Fitting a minibinder to a bacterial transcriptional repressor

How does a small protein grip a surface where greasy side chains lie among charged ones? On this bacterial transcriptional repressor, the site mixes hydrophobic and aromatic groups with lysines, arginines and glutamates, so a binder must shield the former from water without stranding the latter. Every structure and outcome here comes from a model's prediction, and none from experiment.

The target is MSQALQKFETFLQGTNSRITSQKKEIAELIFKTKDHFEVEDFIEIVRKKHKTISRATLYRTIKQLLDAGLIQKIRTREGKIFYEQSSSQKQHAHIICNQCGELYELKNKKMDEFIQTYCDEIDFKPEYQSLHIYGLCKKCK

The 82-residue starting binder is MEEIKEFDIEEEVEKEVKEKASKIAKEVVKKKFKEKGIEVLSFEGDLLELSNSYIYPLALIVKDKNGNLYRLDGYVKLKKKQ

The two are predicted to dock like this:
Amino acid sequence: MSQALQKFETFLQGTNSRITSQKKEIAELIFKTKDHFEVEDFIEIVRKKHKTISRATLYRTIKQLLDAGLIQKIRTREGKIFYEQSSSQKQHAHIICNQCGELYELKNKKMDEFIQTYCDEIDFKPEYQSLHIYGLCKKCK
Amino acid sequence: MEEIKEFDIEEEVEKEVKEKASKIAKEVVKKKFKEKGIEVLSFEGDLLELSNSYIYPLALIVKDKNGNLYRLDGYVKLKKKQ
């Protein structure tokens, strides 16, 4: 969480932008959000609690996080657009069918424990990971 | 050994849509401020895609009739076709 915020601050400095207290607040809320979110739903939640944060500020901060690589776009087959953290703290792995394009999220505690155990054994501190598995789903094999 | 460049047709279409939407958004904003006597000195912005719309978040530097300079944050929302 603090590492992600530091990466955001560094990105903004590199683009001649400043991080403000509102941008920090928005970024922290996004970093605490579960797996994925729709932008309009997120904005509604934030504005109920923080009425002084404008829609313009929210959209711009989300765009800046996307440009910084700290969140990523997910498009469903129905054309819905979600965004989610790119952070390794939530181990988001995707399984993608090469034929029909269906996307499944891989969440498995045994896999997470194996990865953590191996990293501990080699005295390695993981900061992020990305896993994409391509193949054929049950319908397409 | 020569490499063959591959194009993703979906990516090229998306890029063209983003560029056209950006131009339209900038033109609309400049026109609306000019109608109010406000000069737009600079634009910054790029497209954010939502499920039913595109959002063009904008950072502007503008000059009012009295010569005062402001930094404004705004956005243009473009609805996707049905």
């Amino acid at each position: 969480m603090s590492q992600a915020l530091q990466k955001f601050e560094t990105f903004l400095q590199g683009t001649n932008s400043r991080i403000t207290s509102q941008k920090k607040e928005i970024a922290e809320l996004i970093f605490k959000t579960k797996d994925h979110f729709e932008v309009e739903d997120f904005i509604e939640i934030v504005r109920k609690k923080h009425k002084t944060i404008s829609r313009a500020t929210l959209y711009r901060t989300i765009k800046q996080l996307l440009d910084a690589g700290l969140i990523q776009k997910i498009r469903t087959r129905e054309g819905k657009i979600f965004y989610e953290q790119s952070s390794s703290q939530k181990q988001h792995a995707h399984i993608i069918c090469n034929q029909c394009g269906e996307l499944y999220e891989l969440k498995n505690k045994k896999m997470d424990e194996f990865i953590q155990t191996y990293c501990d054994e080699i005295d390695f501190k993981p900061e992020y990971q990305s896993l994409h598995i391509y193949g054929l789903c049950k319908k397409c094999k | 050994m020569e490499e063959i460049k591959e194009f993703d047709i979906e990516e090229e279409v998306e890029k063209e849509v983003k560029e056209k939407a950006s131009k339209i958004a900038k033109e609309v904003v400049k026109k609306k401020f000019k109608e109010k006597g406000i000069e737009v000195l600079s634009f910054e912005g790029d497209l954010l895609e939502l499920s039913n719309s595109y959002i063009y978040p904008l950072a502007l530097i503008v000059k009012d009739k009295n010569g005062n300079l402001y930094r404004l944050d705004g956005y243009v929302k473009l609805k996707k076709k049905q």

Each design is compared with the baseline, the best binder so far. Substituted positions always belong to the binder, and the residues they touch belong to the target.

1. Does Y to Q at position 70, a strand site with no steady target contact, impair binding? No, predicted binding improves, and this becomes the baseline. Q70 makes no contact either, so the effect is presumably indirect. Binder E6 gains a hydrogen bond to target S54, and binder L58 a backbone hydrogen bond to R60, while some packing on K63 and R60 disappears.

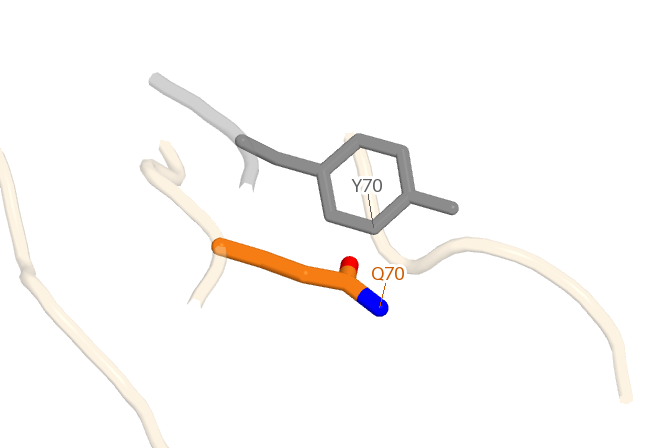
Position 70 changes from Y to Q, with old side chains gray, new ones orange and target residues blue throughout, though none is near enough to appear here. Each close-up shows one of several predicted models, with close polar atoms joined by dashes; the description keeps to bonds found in a majority of the models.

2. Can you say whether D to G at position 46, a loop residue resting against K63, raises binding? It doesn't; predicted binding falls sharply. The model cannot place the binder confidently, leaving no contacts to explain why.

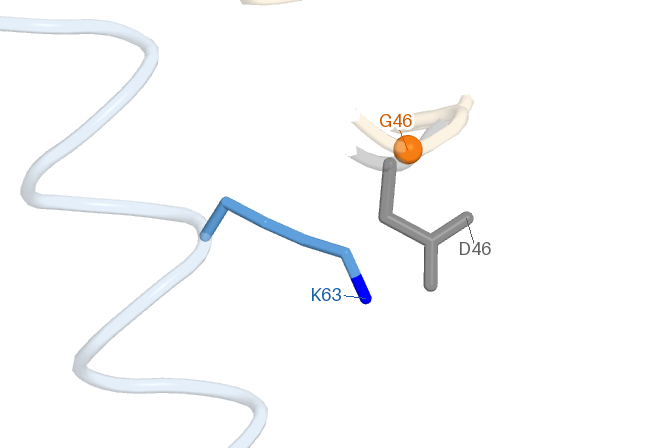
D to G at position 46 is overlaid on the baseline pose beside target K63.

3. With I to N at position 55, which packs on Y59, would the complex be more or less stable? Less stable, the model predicts. N55 still meets Y59, but a polar amide probably suits that aromatic ring less well. Binder E6 also loses its bond to S54.

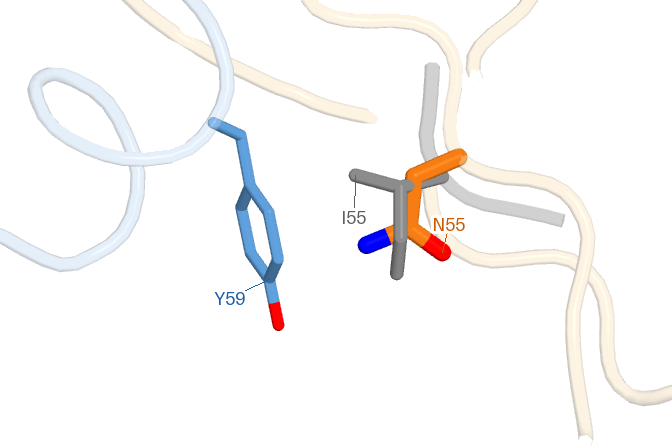
I to N at position 55 is shown with target Y59.

4. Is a design with L to F at position 58, D to R at 73 and Y to M at 75 worth synthesizing, judging by its predicted binding? L58 bonds to R60 through its backbone, D73 forms a salt bridge with R60, and Y75 lies against R55, A56 and Y59. No, it is predicted to bind far worse, and no reliable pose emerges. Facing R60 with another arginine is one plausible cause.

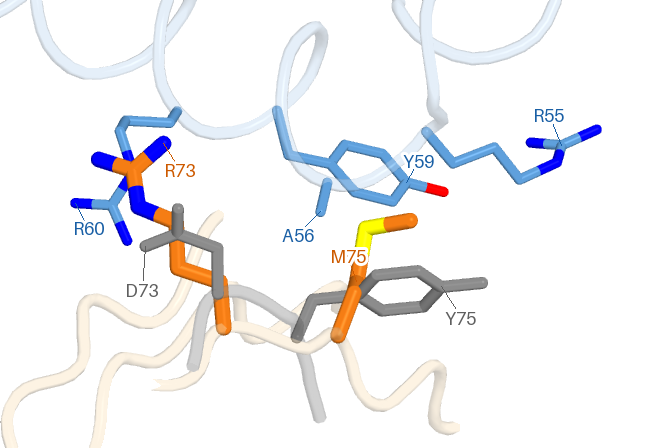
The substitutions at 73 and 75 are overlaid on the baseline pose near target R55, A56, Y59 and R60.

5. Do K to E at position 18 and E to D at 49 impair binding? K18 sits near the positive K73 and R75; E49 pairs with both, packs on I81 and makes a backbone hydrogen bond to Y83. No, predicted binding improves, and both are kept. D49 preserves those contacts, while E18 only grazes R75. Relief of repulsion is a likely reason, though neither substitution is tested alone.

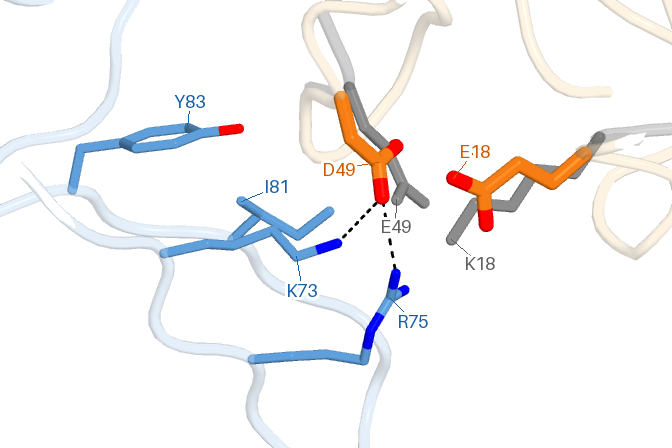
The substitutions at 18 and 49 appear with target K73, R75, I81 and Y83.

6. Can you say whether L to Q at positions 48 and 50, Y to R at 75 and K to M at 77 raise binding? L48 packs on Y59, I62 and Y83, L50 on V39 and E40, and Y75 on R55, A56 and Y59; K77 pairs with E40 near R55. They don't; predicted binding drops steeply, with no trustworthy pose. Making so much of the packing surface polar is probably costly.

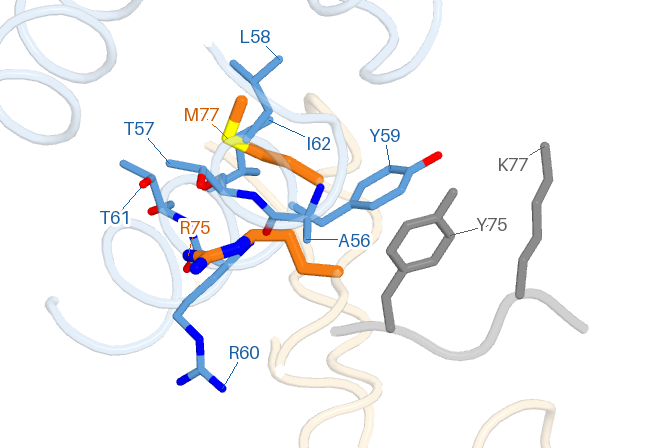
The substitutions at 75 and 77 are overlaid on the baseline pose by target A56 through I62.

7. With L to P at position 50, which covers V39 and E40, and I to V at 55, which meets Y59, would the complex be more or less stable? Much less stable, by prediction, and its arrangement is uncertain. Proline lacks a backbone NH and may distort the strand, while valine offers less reach.

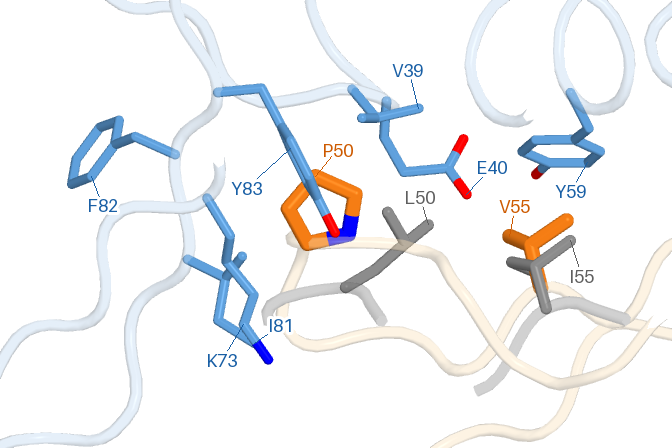
The substitutions at 50 and 55 are overlaid on the baseline pose near target V39, E40, Y59 and Y83.

8. Is E to N at position 6 with L to R at 50 worth making? E6 bonds to S54, and L50 rests on V39 and E40. No, binding is expected to be far weaker, and the model settles on no pose. Arginine might pair with E40, but its charge may sit badly beside V39.

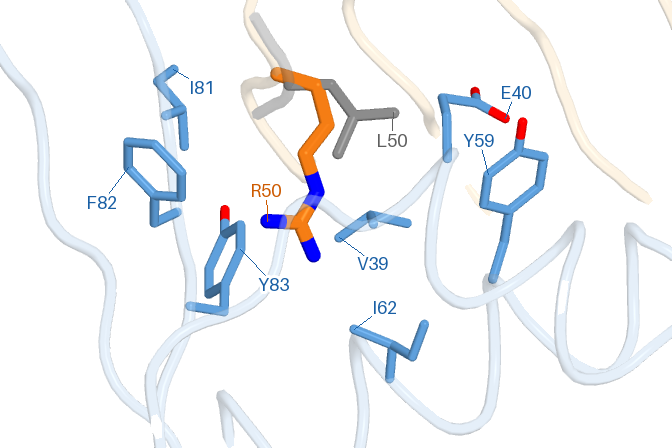
L to R at position 50 is overlaid on the baseline pose near target V39, E40 and Y83.

9. Does P to H at position 57, which packs on Y59 and R60, impair binding? Yes, predicted binding is severely impaired. H57 touches R60 and adds a hydrogen bond to it, but leaves Y59. Proline's compact ring apparently provides a fit that the new bond cannot replace.

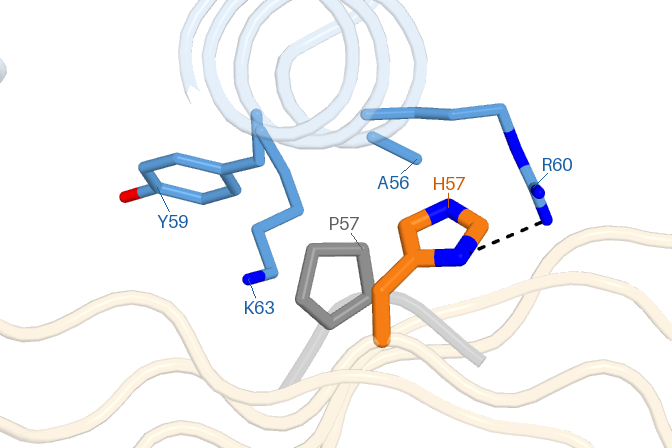
P to H at position 57 is shown with target A56, Y59, R60 and K63.

10. Can you say whether D to Q at position 46, L to V at 50 and K to I at 80 raise binding? D46 now just brushes K63, L50 covers V39 and E40, and binder K80 sits near the like-charged R75. They don't; computed binding is far lower. Q46 skims K63 and D67, I80 has no steady contact, and V50 reaches only V39. Lost packing may outweigh the relieved repulsion.

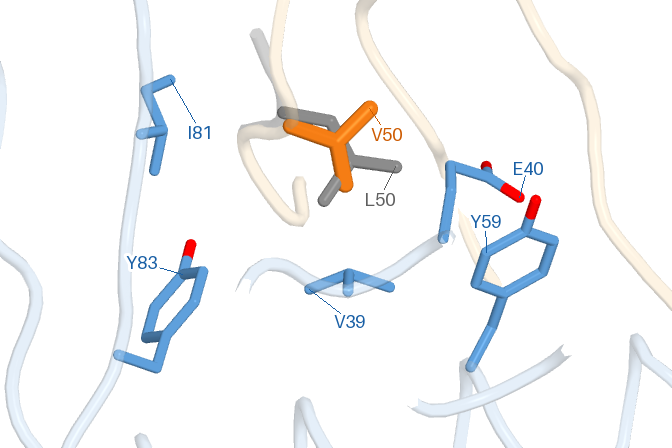
L to V at position 50 appears with target V39, E40, Y59, I81 and Y83.

11. With E to D at position 6, the partner of S54, and L to F at 50, over V39 and E40, would the complex be more or less stable? The prediction is much less stable, without a convincing pose. Phenylalanine is hydrophobic too, so shape may matter at 50, though the shorter acid could contribute.

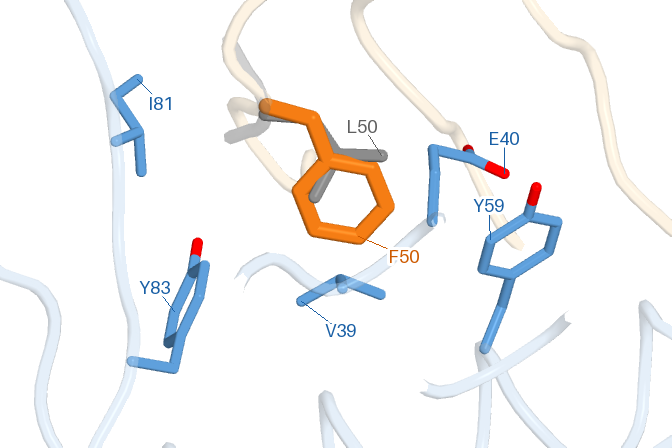
L to F at position 50 appears with target V39, E40, Y59, I81 and Y83.

12. Is L to V at position 47 with L to F at 48 worth synthesizing? L47 bonds to K63 through its backbone, and L48 nestles against Y59, I62 and Y83. No, it is predicted to bind worse. V47 loses that bond, and F48 touches Y59, I62 and K63 but not Y83, suggesting that the pair seats differently.

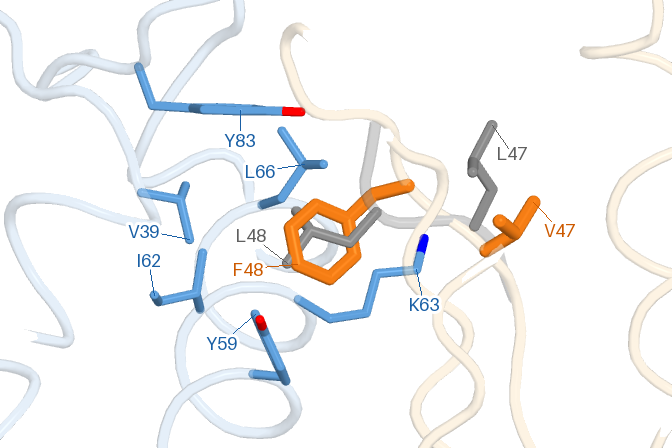
The substitutions at 47 and 48 appear with target Y59, I62, K63 and Y83.

13. Do V to A at position 17, D to G at 46, A to I at 59 and L to S at 72 impair binding? V17 and L72 have no steady contacts, D46 grazes K63, and A59 grazes R60. No, predicted binding improves, and all four enter the baseline. I59 packs on R60, and binder E18 pairs with K73 and R75, although binder K77 loses E40. Either gain could help. G46, harmful alone earlier, still just skims K63 and is tolerated in this setting.

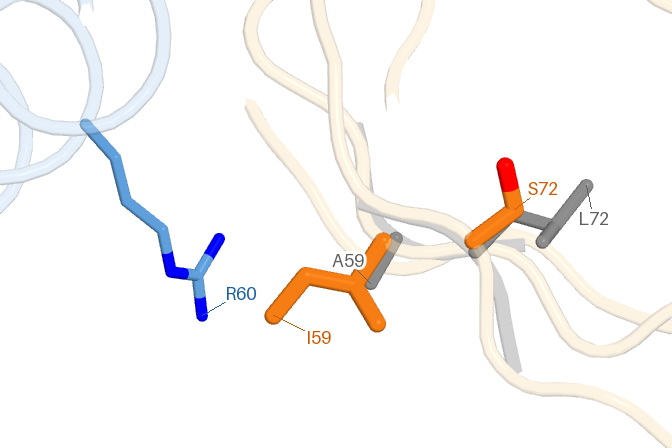
The substitutions at 59 and 72 are shown with target R60.

14. Can you say whether E to D at position 44, L to F at 47, L to Q at 50 and K to R at 77 raise binding? E44 has no steady partner, L47 bonds to K63, L50 covers V39 and E40, and K77 is near R55. They don't; predicted binding is much weaker. D44 pairs with R60, Q50 keeps V39 and bonds to E40, and R77 engages E40 and Y59. These polar gains apparently cannot offset losing the leucine at 50, the backbone bond at 47 and binder E18's bridge to R75.

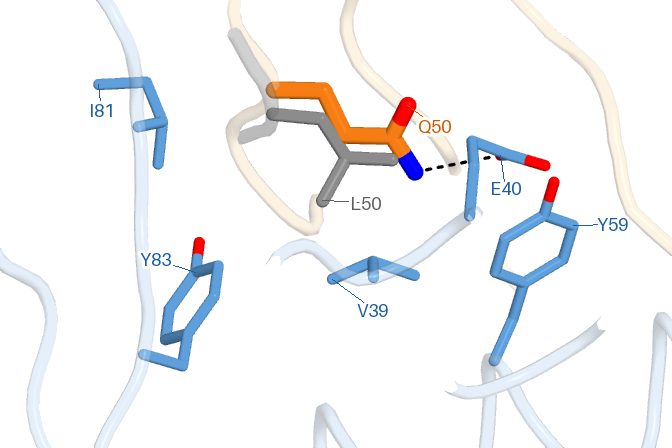
L to Q at position 50 appears with target V39, E40, Y59, I81 and Y83.

15. With D to E at position 8, S to E at 42 and Y to F at 54, none in steady contact with the target, would the complex be more or less stable? More stable, the model predicts, and these are carried forward. The new residues make no steady contacts either, and binder P57 loses its packing on K63, so the contacts do not explain the gain.

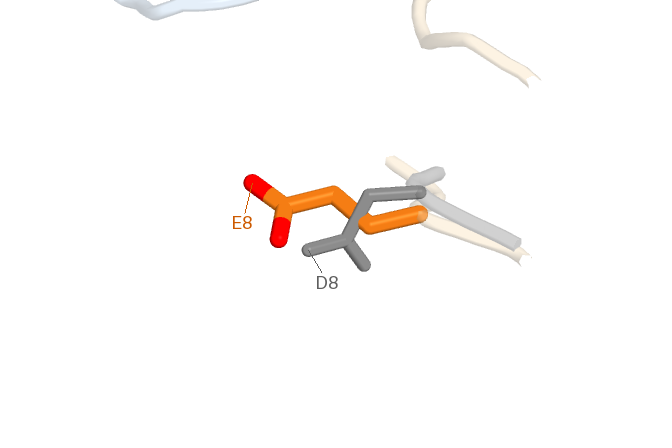
D to E at position 8 is shown, with no target residue near enough to draw.

16. Is E to P at position 18, P to D at 57, Y to F at 75 and K to Q at 77 worth making? E18 pairs with R75, P57 packs on Y59 and R60, Y75 lies on R55, A56 and Y59, and K77 is near R55. No, it is expected to bind far worse. F75 keeps its packing and Q77 skims E40 and R55, but P18 loses R75, and D57 leaves Y59 while pairing with R60. That echoes H57, though a proline in the helix could also hurt.

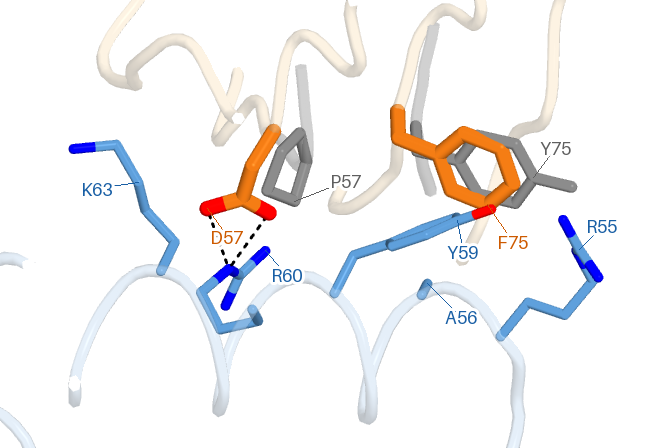
The substitutions at 57 and 75 appear with target R55, A56, Y59, R60 and K63.

17. Do E to V at position 11, which has no steady contact, and K to R at 77, near R55, impair binding? No; predicted binding is about unchanged, and the baseline stays. V11 makes no steady contact. R77 pairs with E40 and bonds to Y59 but remains near R55, and binder E18 loses R75, so gains and losses may cancel.

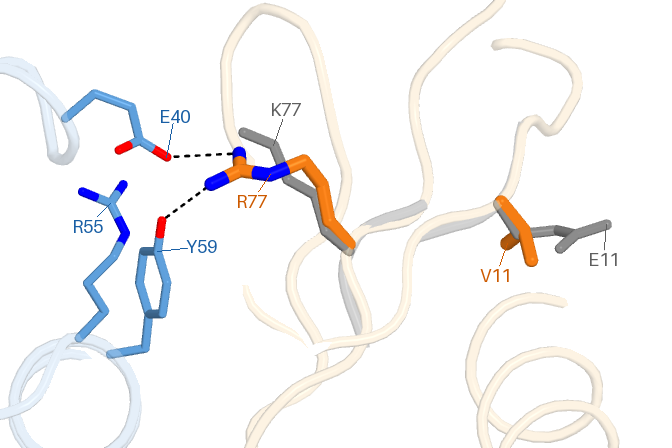
The substitutions at 11 and 77 appear with target E40, R55 and Y59.

The best binder is design 15, which combines the substitutions of designs 1, 5, 13 and 15. It has a confidently modelled interface and is predicted to bind far better than the start.

Its sequence is MEEIKEFEIEEEVEKEAEEKASKIAKEVVKKKFKEKGIEVLEFEGGLLDLSNSFIYPLILIVKDKNGNLQRSDGYVKLKKKQ

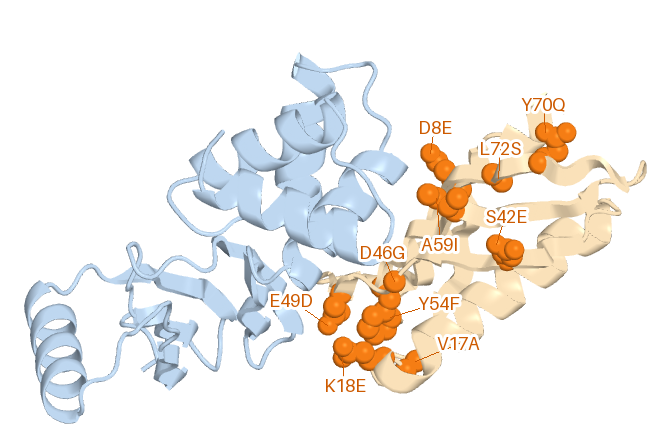
The final complex shows the target in pale blue and the binder in pale orange, with side chains that differ from the start as orange spheres.

What does this target want? The predictions favor close hydrophobic packing around target Y59, supplied by binder L48, I55, P57 and Y75, with binder L50 over V39 and E40. Every design replacing L50 fares far worse, although each carries other substitutions too.

Around that core, the predictions favor acids at binder positions 18 and 49 facing target K73 and R75, and at binder 73 facing R60, with binder I59 also resting on that arginine. The best design retains hydrogen bonds from binder L47 to K63, D49 to Y83, and S51 to E38 and I81. The predictions disfavor polar replacements at binder 55 and 57 and, less certainly, positive charge at 18 or 73 and extra bulk at 48 or 50. Above all, they warn against giving up close packing for an extra polar bond.